# Mutating a nanobody against a bacterial XRE family regulator

The target is a bacterial transcriptional regulator of the XRE family, and the chain studied here may represent just one of its domains. The binding site is largely helical and brings together stretches near both ends of the chain. The binder is a nanobody (VHH), with residues numbered sequentially rather than by an antibody convention. All structures and binding outcomes come from computation, not experiment.

Target sequence: MSRELQNSPDILARAFGDVLRSVRKERGLSQEELGDESGYHRTYVSLLERGLKSPSLQTIFQLAHALNTPPSKLLADVEGVMREMTP

Starting nanobody: QVQLVETGGGLVQPGGSLRLSCTASGFTSSIRVRTWYRQAPGKQRELVAVISPSGGLTNYTDSVRGRFTISRDNTKNMVYLQMNSLKPEDTAVYYCNVNRSESWGQGTQVTVSS

Structure prediction before any mutation:
């Protein structure tokens, strides 16, 4: 089994979405409220959280700002989840 | 300060089951329990299982895969470890922990013996 199956883009999008959902819930925000604060529709926030879309750098910064958290912390958490989930 | 409390350990026979629970207090929004570790006598503490912040992703050390299940309930700030088909080799003190914390709870003793 080659390593490219284990390194698919799906894991990054899934890790980002899982972290995003966790931070949003910590802040007590609905997906709609996060969307309103970040400039995105609720449906797009839902797609990100389910790992079905990959965010652009701009999207990451807008979401982090709306969550009142540094983008660097958000990405560090994503990186941590990625490390824990790969063999 | 974050305080970690592990419960649910005990003495069981091989093949038995236990469910461990982890609670954390003093939690800020940036500190979350994500892992279970164990430490057998005379051995280093080893990772057993990990769960992502929202619970959508999990991973396990090979020796427990298929027998142990990590889960979480974020509304209660709880993390669990369901341990099935227990073996004498699973005997250890089990600890939960948060990301990057050097603080540890007292752990919960699991002893698997006939």
């Amino acid at each position: 089994m080659s390593r490219e199956l284990q390194n698919s883009p799906d894991i990054l999008a899934r890790a980002f979405g899982d972290v995003l959902r966790s931070v949003r819930k910590e802040r007590g925000l609905s997906q709609e409220e996060l969307g309103d604060e970040s400039g995105y529709h609720r449906t797009y926030v839902s797609l990100l959280e389910r790992g079905l879309k990959s965010p652009s750098l701009q999207t990451i910064f807008q979401l982090a700002h709306a969550l009142n958290t540094p983008p660097s912390k958000l990405l560090a958490d994503v990186e941590g989840v990625m490390r824990e989930m790969t063999p | 300060q974050v305080q970690l409390v592990e419960t649910g350990g005990g003495l069981v026979q091989p093949g038995g089951s236990l469910r461990l629970s982890c609670t954390a207090s003093g939690f800020t929004s940036s500190i979350r329990v994500r892992t279970w570790y164990r430490q057998a006598p005379g051995k280093q503490r080893e990772l057993v299982a990990v769960i992502s912040p929202s619970g959508g992703l999990t991973n396990y050390t090979d020796s427990v895969r298929g027998r142990f299940t990590i889960s979480r309930d974020n509304t209660k700030n709880m993390v669990y470890l369901q341990m099935n088909s227990l073996k004498p080799e699973d005997t250890a003190v089990y600890y939960c922990n948060v990301n990057r914390s050097e603080s540890w709870g007292q752990g919960t003793q699991v002893t698997v013996s006939s």

At the start, most contacts come from the binder's CDR2 loop. Its S52 side chain and the backbone of S54, G55 and G56 hydrogen-bond to the target's D18, while V50, P53 and L57 rest against nearby surface. In CDR1, R32 reaches the target's S22 and E26. Every mutation is made in the binder, on the best design so far, which is initially the starting nanobody.

## 1. Design with P53D and L57F

The P53D and L57F mutations are predicted to hurt binding severely. Originally, P53 lies against the target's V81, and L57 against its I11, R14 and A15. The variant cannot be placed reliably, so its contacts are unknown. Charge beside a hydrophobic valine or the bulk of an aromatic ring could be responsible. Neither mutation is kept.

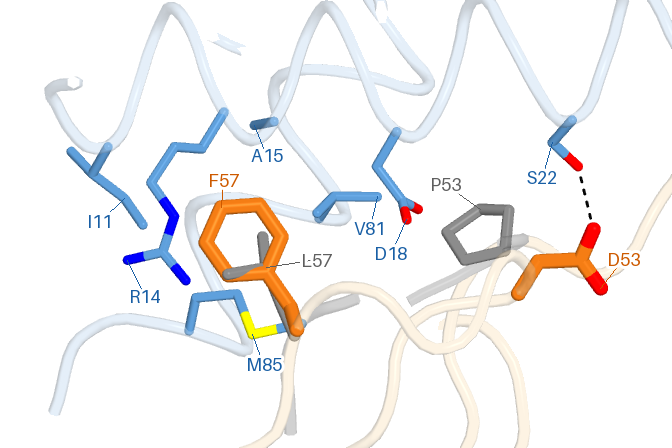
P53D and L57F near the target's I11, R14, A15 and V81, with old side chains gray, new ones orange and target residues blue. In every panel, a dashed line is a polar contact in that particular model; some don't hold up in repeat predictions, and the text doesn't count them.

## 2. Design with S54G

Should S54G be adopted, the target is expected to be held more weakly. Serine fits against the target's D18 and R21 and hydrogen-bonds to the backbone of D18 and S22. Glycine retains only its own backbone bond to D18. Although the binder's I31 gains contact with the target's S22 and V23, the lost packing and added loop flexibility probably cost more. Serine stays.

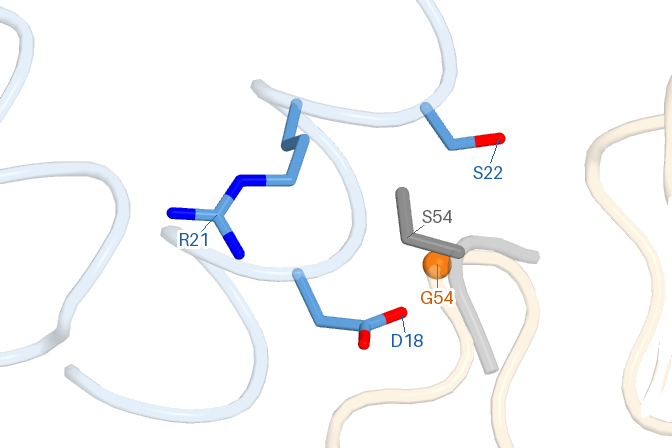
S54G beside the target's D18, R21 and S22.

## 3. Design with R32Y and N59H

Relative to the best design so far, R32Y with N59H seems to leave predicted complex formation unaffected. Tyrosine gives up arginine's hydrogen bond to the target's S22 and salt bridge with E26. Histidine meets the target's P87, where asparagine only grazed M85 and T86. In CDR2, S54 trades its bonds to the target's backbone for one to the D18 side chain, and G55 loses its bond. Either the salt bridge matters little or the gains offset it. The pair is not retained.

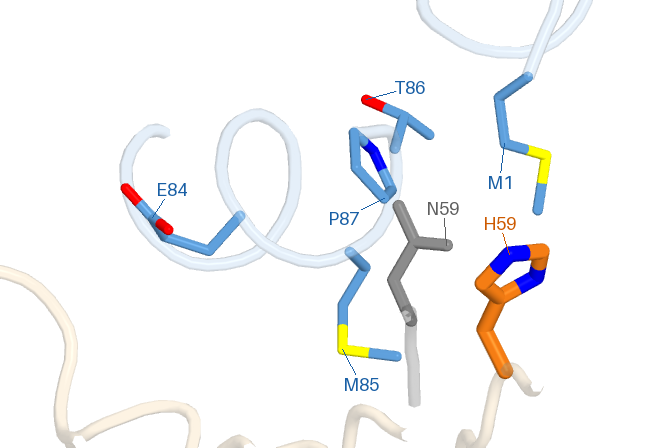
N59H near the target's M85, T86 and P87.

## 4. Design with P53E and N99L

Carrying P53E and N99L, the binder forms a much weaker predicted interaction than the best design so far, and no dependable complex emerges. N99, in CDR3, has no persistent contact to lose, whereas P53 touches the target's V81. Replacing proline with an acid near the target's acidic D18 is therefore the likelier problem, though it is not tested alone. Both mutations are dropped.

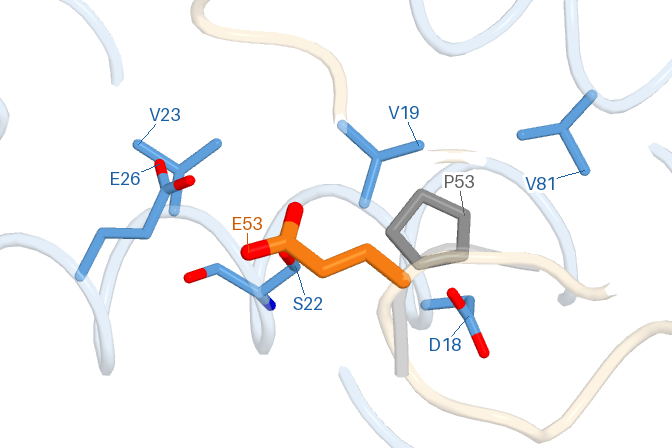
P53E laid onto the earlier pose, near the target's D18, S22 and V81.

## 5. Design with S30T

Per the model, S30T probably does not alter affinity for the target. Serine, in CDR1, only brushes the target's E26 and K73, while threonine bonds to E26 through its backbone. The binder's S29 also bonds to E26, and I31 settles against the target's V23 and E26. The contacts do not explain why these additions bring no benefit, and the starting nanobody remains in place.

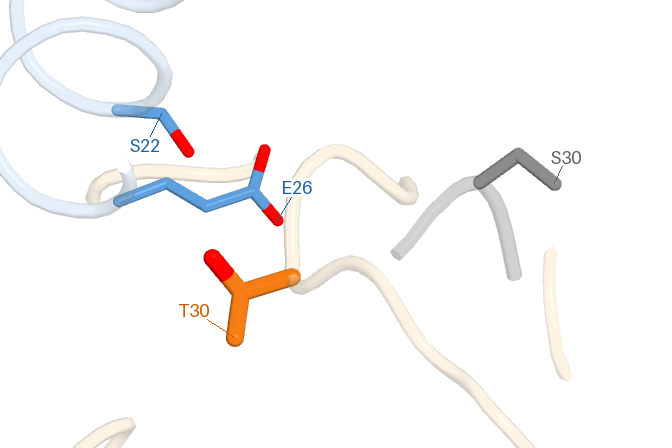
S30T beside the target's S22 and E26, with the old binder laid onto the new pose.

## 6. Design with G55N

The G55N mutation hurts predicted binding. Glycine's backbone bond to the target's D18 gives way to a glancing contact, despite gains by the binder's S30 and I31 at the target's E26 and V23. Glycine permits turn geometries that are costly for most residues, and this loop may need one to face the aspartate. Glycine is retained.

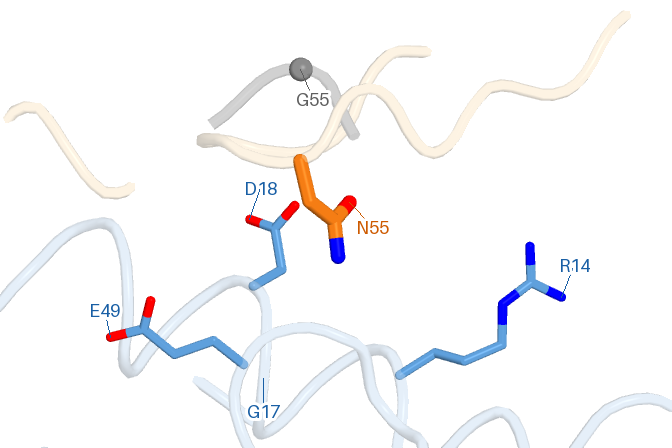
G55N near the target's R14, G17 and D18, with the old binder laid onto the new pose.

## 7. Design with S52N and L57E

Should S52N and L57E be adopted, the modelled hold on the target becomes far weaker, with no trustworthy arrangement of the complex. The pair removes both the serine hydroxyl that bonds to the target's D18 and the leucine that covers its I11, R14 and A15. A longer donor may not fit, and a carboxylate poorly suits a partly hydrophobic patch. Both are discarded.

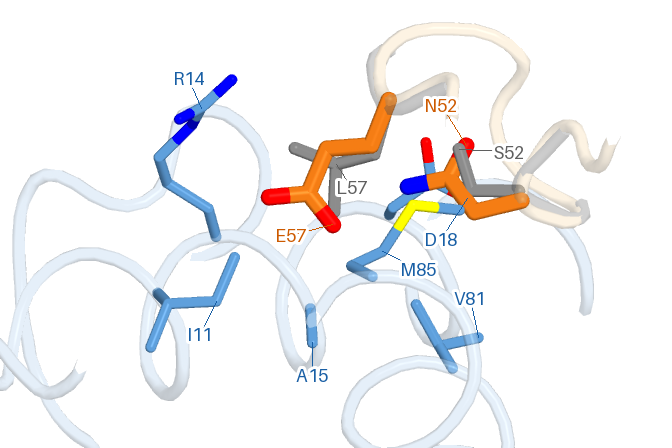
S52N and L57E laid onto the earlier pose, near the target's I11, R14, A15 and D18.

## 8. Design with G56F and T58I

Compared with the best design so far, G56F with T58I appears neutral for modelled complex formation. Phenylalanine lies against the target's R21 in place of glycine's backbone bond to D18, and isoleucine, like threonine, stays peripheral. The binder's S54 and G55 rearrange as in design 3, while S30 and I31 gain the target's E26 and V23. Position 56 apparently has room for a ring, whose packing may help offset the lost bonds. Neither mutation is carried forward.

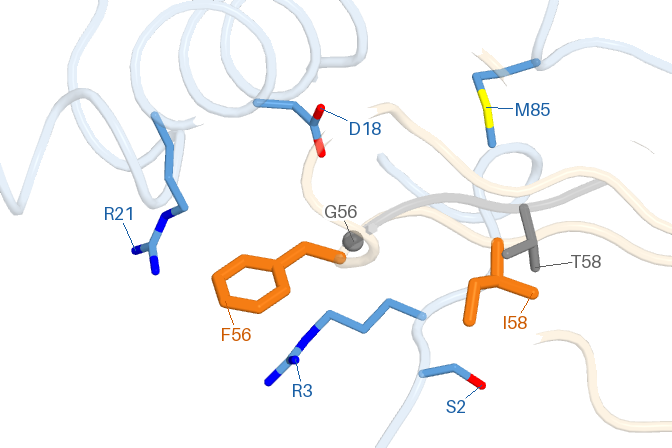
G56F and T58I near the target's R3, D18, R21 and M85.

## 9. Design with V50H and S54Y

With V50H and S54Y, the binder's computed interaction is far weaker than that of the best design so far. No convincing complex is found. V50 normally meets the target's M85, and S54 nestles against its D18 and R21. Both small residues become rings, so crowding is plausible at either position. The pair is set aside.

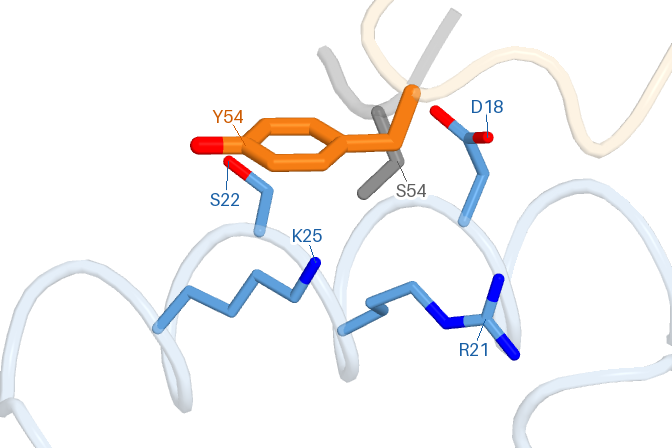
S54Y near the target's D18, R21, S22 and K25.

## 10. Design with S29D and L57Q

According to the model, S29D with L57Q probably lowers affinity. Serine only skims the target's E26, and aspartate puts a like charge close to it. Glutamine bonds to the backbone of the target's R14 and still lies against that residue, but abandons leucine's contacts with I11 and A15. The binder's S54 and G55 again rearrange as in design 3. Repulsion and lost hydrophobic contact could each contribute, and neither mutation is kept.

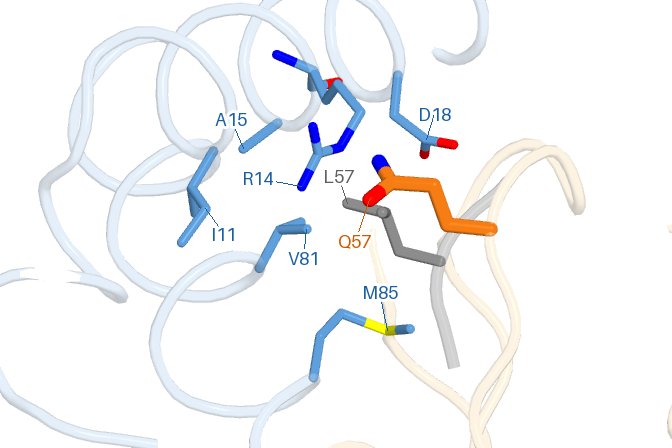
L57Q beside the target's I11, R14 and A15.

## 11. Design with V50H and S52K

The V50H and S52K mutations greatly hurt binding in the prediction, leaving the binder without a reliable placement. Lysine might seem a natural partner for the target's D18, but it is much longer than the serine that already reaches it. Histidine also replaces valine's nonpolar contact with the target's M85, as in design 9, so the blame cannot be divided. Both are dropped.

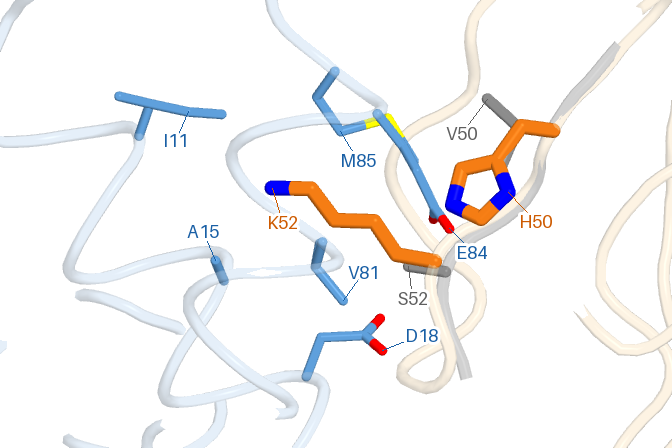
V50H and S52K laid onto the earlier pose, near the target's D18, V81 and M85.

## 12. Design with R32K and P53Q

If R32K and P53Q are adopted, the target is predicted to be held much more weakly. Lysine leaves arginine's partners, the target's S22 and E26, to touch V81 and form a salt bridge with D77. Glutamine loses proline's contact with V81 and only grazes D18 and S22, while the binder's S54 and G55 shift as in design 3. Since that design tolerates the loss of R32, suspicion falls on removing the proline, which may shape the loop. Neither mutation is retained.

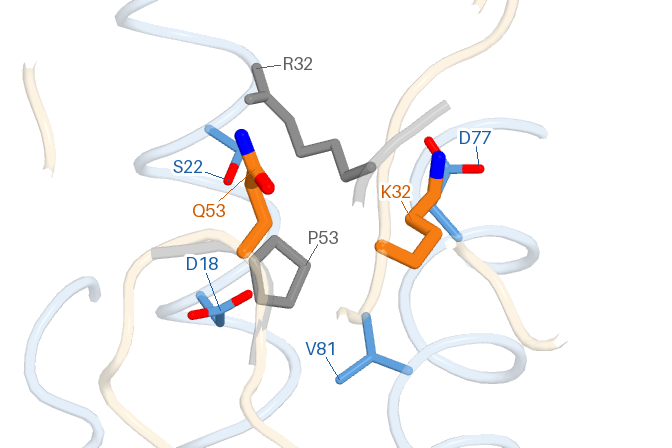
R32K and P53Q near the target's D18, S22, D77 and V81, with the old binder laid onto the new pose.

## 13. Design with G55Y

Relative to the best design so far, G55Y seems to strongly disfavor the predicted complex. Glycine bonds to the target's D18 through its backbone, whereas the tyrosine variant yields no credible binding geometry. Together with G55N, this suggests that the turn accepts side chains poorly, especially large ones. Glycine again stays.

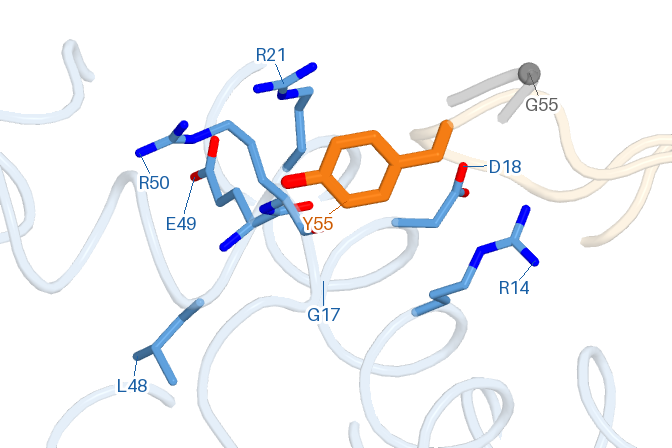
G55Y laid onto the earlier pose, near the target's G17, D18, R21 and E49.

## 14. Design with I31V

Carrying I31V, the binder forms a stronger predicted interaction than the best design so far. Isoleucine has no lasting contact in the starting complex. Valine fits against the target's S22, V23 and D77, and its backbone hydrogen-bonds to S22. Being one carbon smaller yet still branched and nonpolar, it probably lets CDR1 sit closer to the helical surface. This becomes the best design so far.

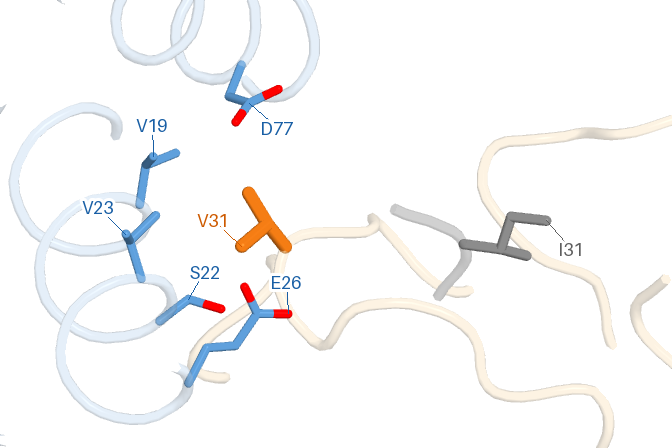
I31V among the target's S22, V23 and D77, with the old binder laid onto the new pose.

## 15. Design with S30T and R34M

Per the model, S30T with R34M probably boosts affinity. In the V31 background, S30 hydrogen-bonds to the target's S22; threonine instead bonds to and rests against E26. Neither arginine nor methionine at position 34 makes sustained contact, but the binder's R100 gains a bond to the backbone of the target's T86. Because S30T alone is neutral in design 5, the gain may depend on V31, on an indirect effect of R34M, or on both. The two mutations are carried forward.

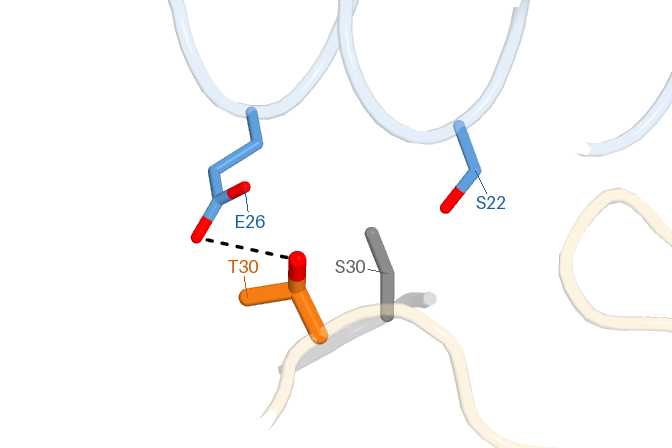
S30T beside the target's S22 and E26.

## 16. Design with V31F and S52W

The V31F and S52W mutations are computed to hurt binding badly, and the complex can no longer be modelled with confidence. Beforehand, V31 touches the target's D77, while S52 bonds to its D18 and contacts M85. Large aromatic groups probably overfill these spaces, and tryptophan also removes the serine hydroxyl. Both are discarded.

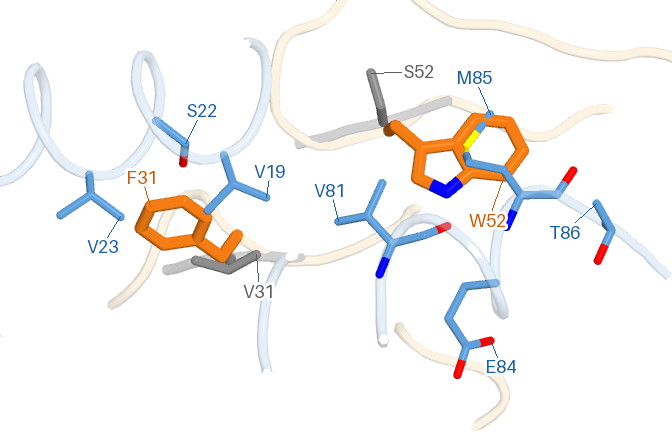
V31F and S52W laid onto the earlier pose, near the target's V19, S22, V81 and M85.

## 17. Design with S54A and R100G

Should S54A and R100G be adopted, the target is expected to be held more tightly. Alanine loses serine's bonds to the target's backbone, but keeps its own backbone bond to D18 and fits against D18, R21 and S22. Glycine gives up arginine's contacts with the target's E84 and T86, while the binder's V33 gains contact with M85. Read alongside S54G, this suggests that position 54 needs a small side chain more than a hydroxyl. The gain cannot be assigned to either mutation alone, and both join the best design so far.

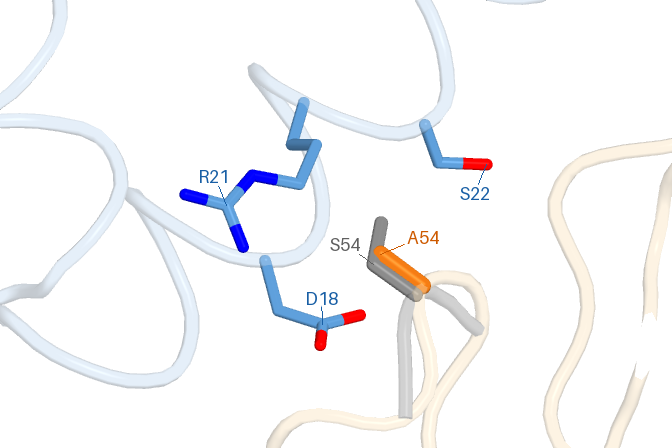
S54A against the target's D18, R21 and S22.

## 18. Design with I51G and N59L

Against the best design so far, I51G with N59L seems to disfavor modelled complex formation. N59 now touches the target's S2 and L5 and bonds to the backbone of M85. Leucine cannot make that bond and lies against M85 and P87 instead. Glycine removes isoleucine's slight contact with the target's M85 and may loosen the base of CDR2; the binder's V33 also loses M85. Either mutation could explain the decline, and neither is kept.

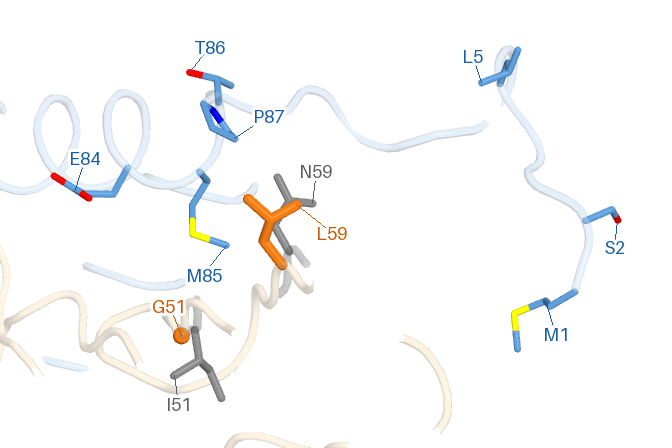
I51G and N59L near the target's S2, L5, M85 and P87.

## 19. Design with S52T and G55R

With S52T and G55R, the predicted interaction is much weaker than that of the best design so far. Threonine preserves serine's bond to the target's D18 and adds contact with M85. Arginine retains glycine's backbone bond to D18 and reaches the target's R50, bonding to its backbone but bringing like charges together. Despite gains at the binder's T30, V50 and N59, its V33, P53 and G56 lose their hold on the target's M85, V81 and D18, respectively. A distorted turn would fit the other results at position 55, although S52T may contribute. Both are dropped.

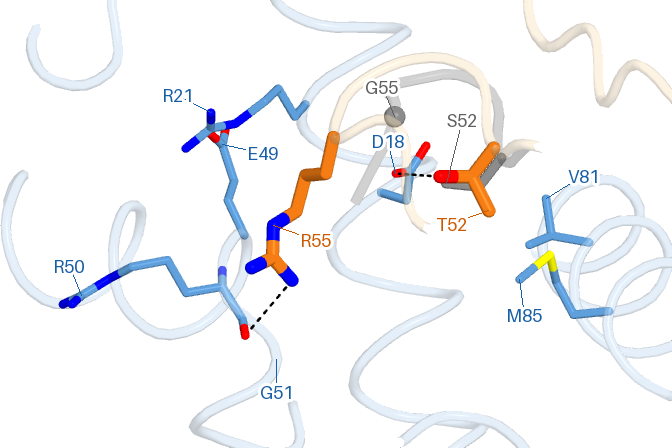
S52T and G55R near the target's D18, R50, V81 and M85.

## What this target wants from a binder

The best design overall is design 17, which carries S30T, I31V, R34M, S54A and R100G. Its interface is modelled with confidence, and its predicted binding is far better than that of the starting nanobody.

Final nanobody: QVQLVETGGGLVQPGGSLRLSCTASGFTSTVRVMTWYRQAPGKQRELVAVISPAGGLTNYTDSVRGRFTISRDNTKNMVYLQMNSLKPEDTAVYYCNVNGSESWGQGTQVTVSS

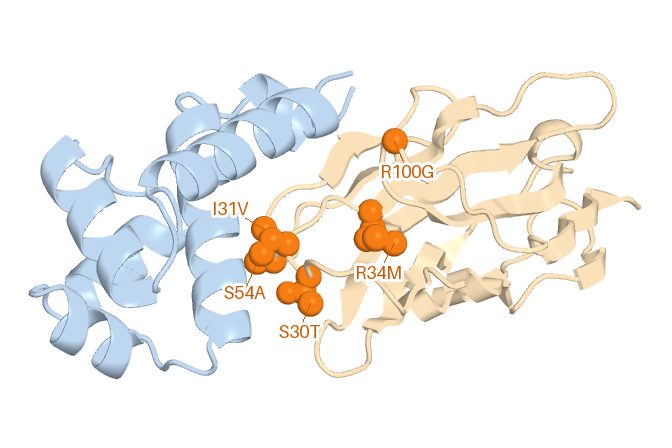
The final complex, with the target pale blue, the binder pale orange and side chains that differ from the start shown as orange spheres.

The predictions favor a compact CDR2 turn around the target's D18, with serine at binder position 52, proline at 53, a small side chain such as alanine at 54 and glycine at 55. The G56 backbone also bonds to D18, though that position appears more tolerant.

Around this turn, the favored side chains are modest in size and nonpolar. The binder's V31, the only substitution to improve the prediction on its own, meets the target's S22, V23 and D77. Its V33, V50, P53 and L57 together cover the target's V81 and M85, with L57 also reaching L5 and R14. At the edges, the binder's T30 bonds to the target's E26, N59 to the backbone of M85 and framework R65 to the backbone of M1, while N99 rests against E84.

The predictions argue against a side chain at binder position 55 or the lack of one at 54. With less certainty, since these mutations come in pairs, they also disfavor replacing P53, adding bulk at 31, 50, 52 or 54, making 57 polar, and placing an acid near the target's E26. Extra hydrogen bonds or salt bridges do not reliably help; close fit appears to matter more.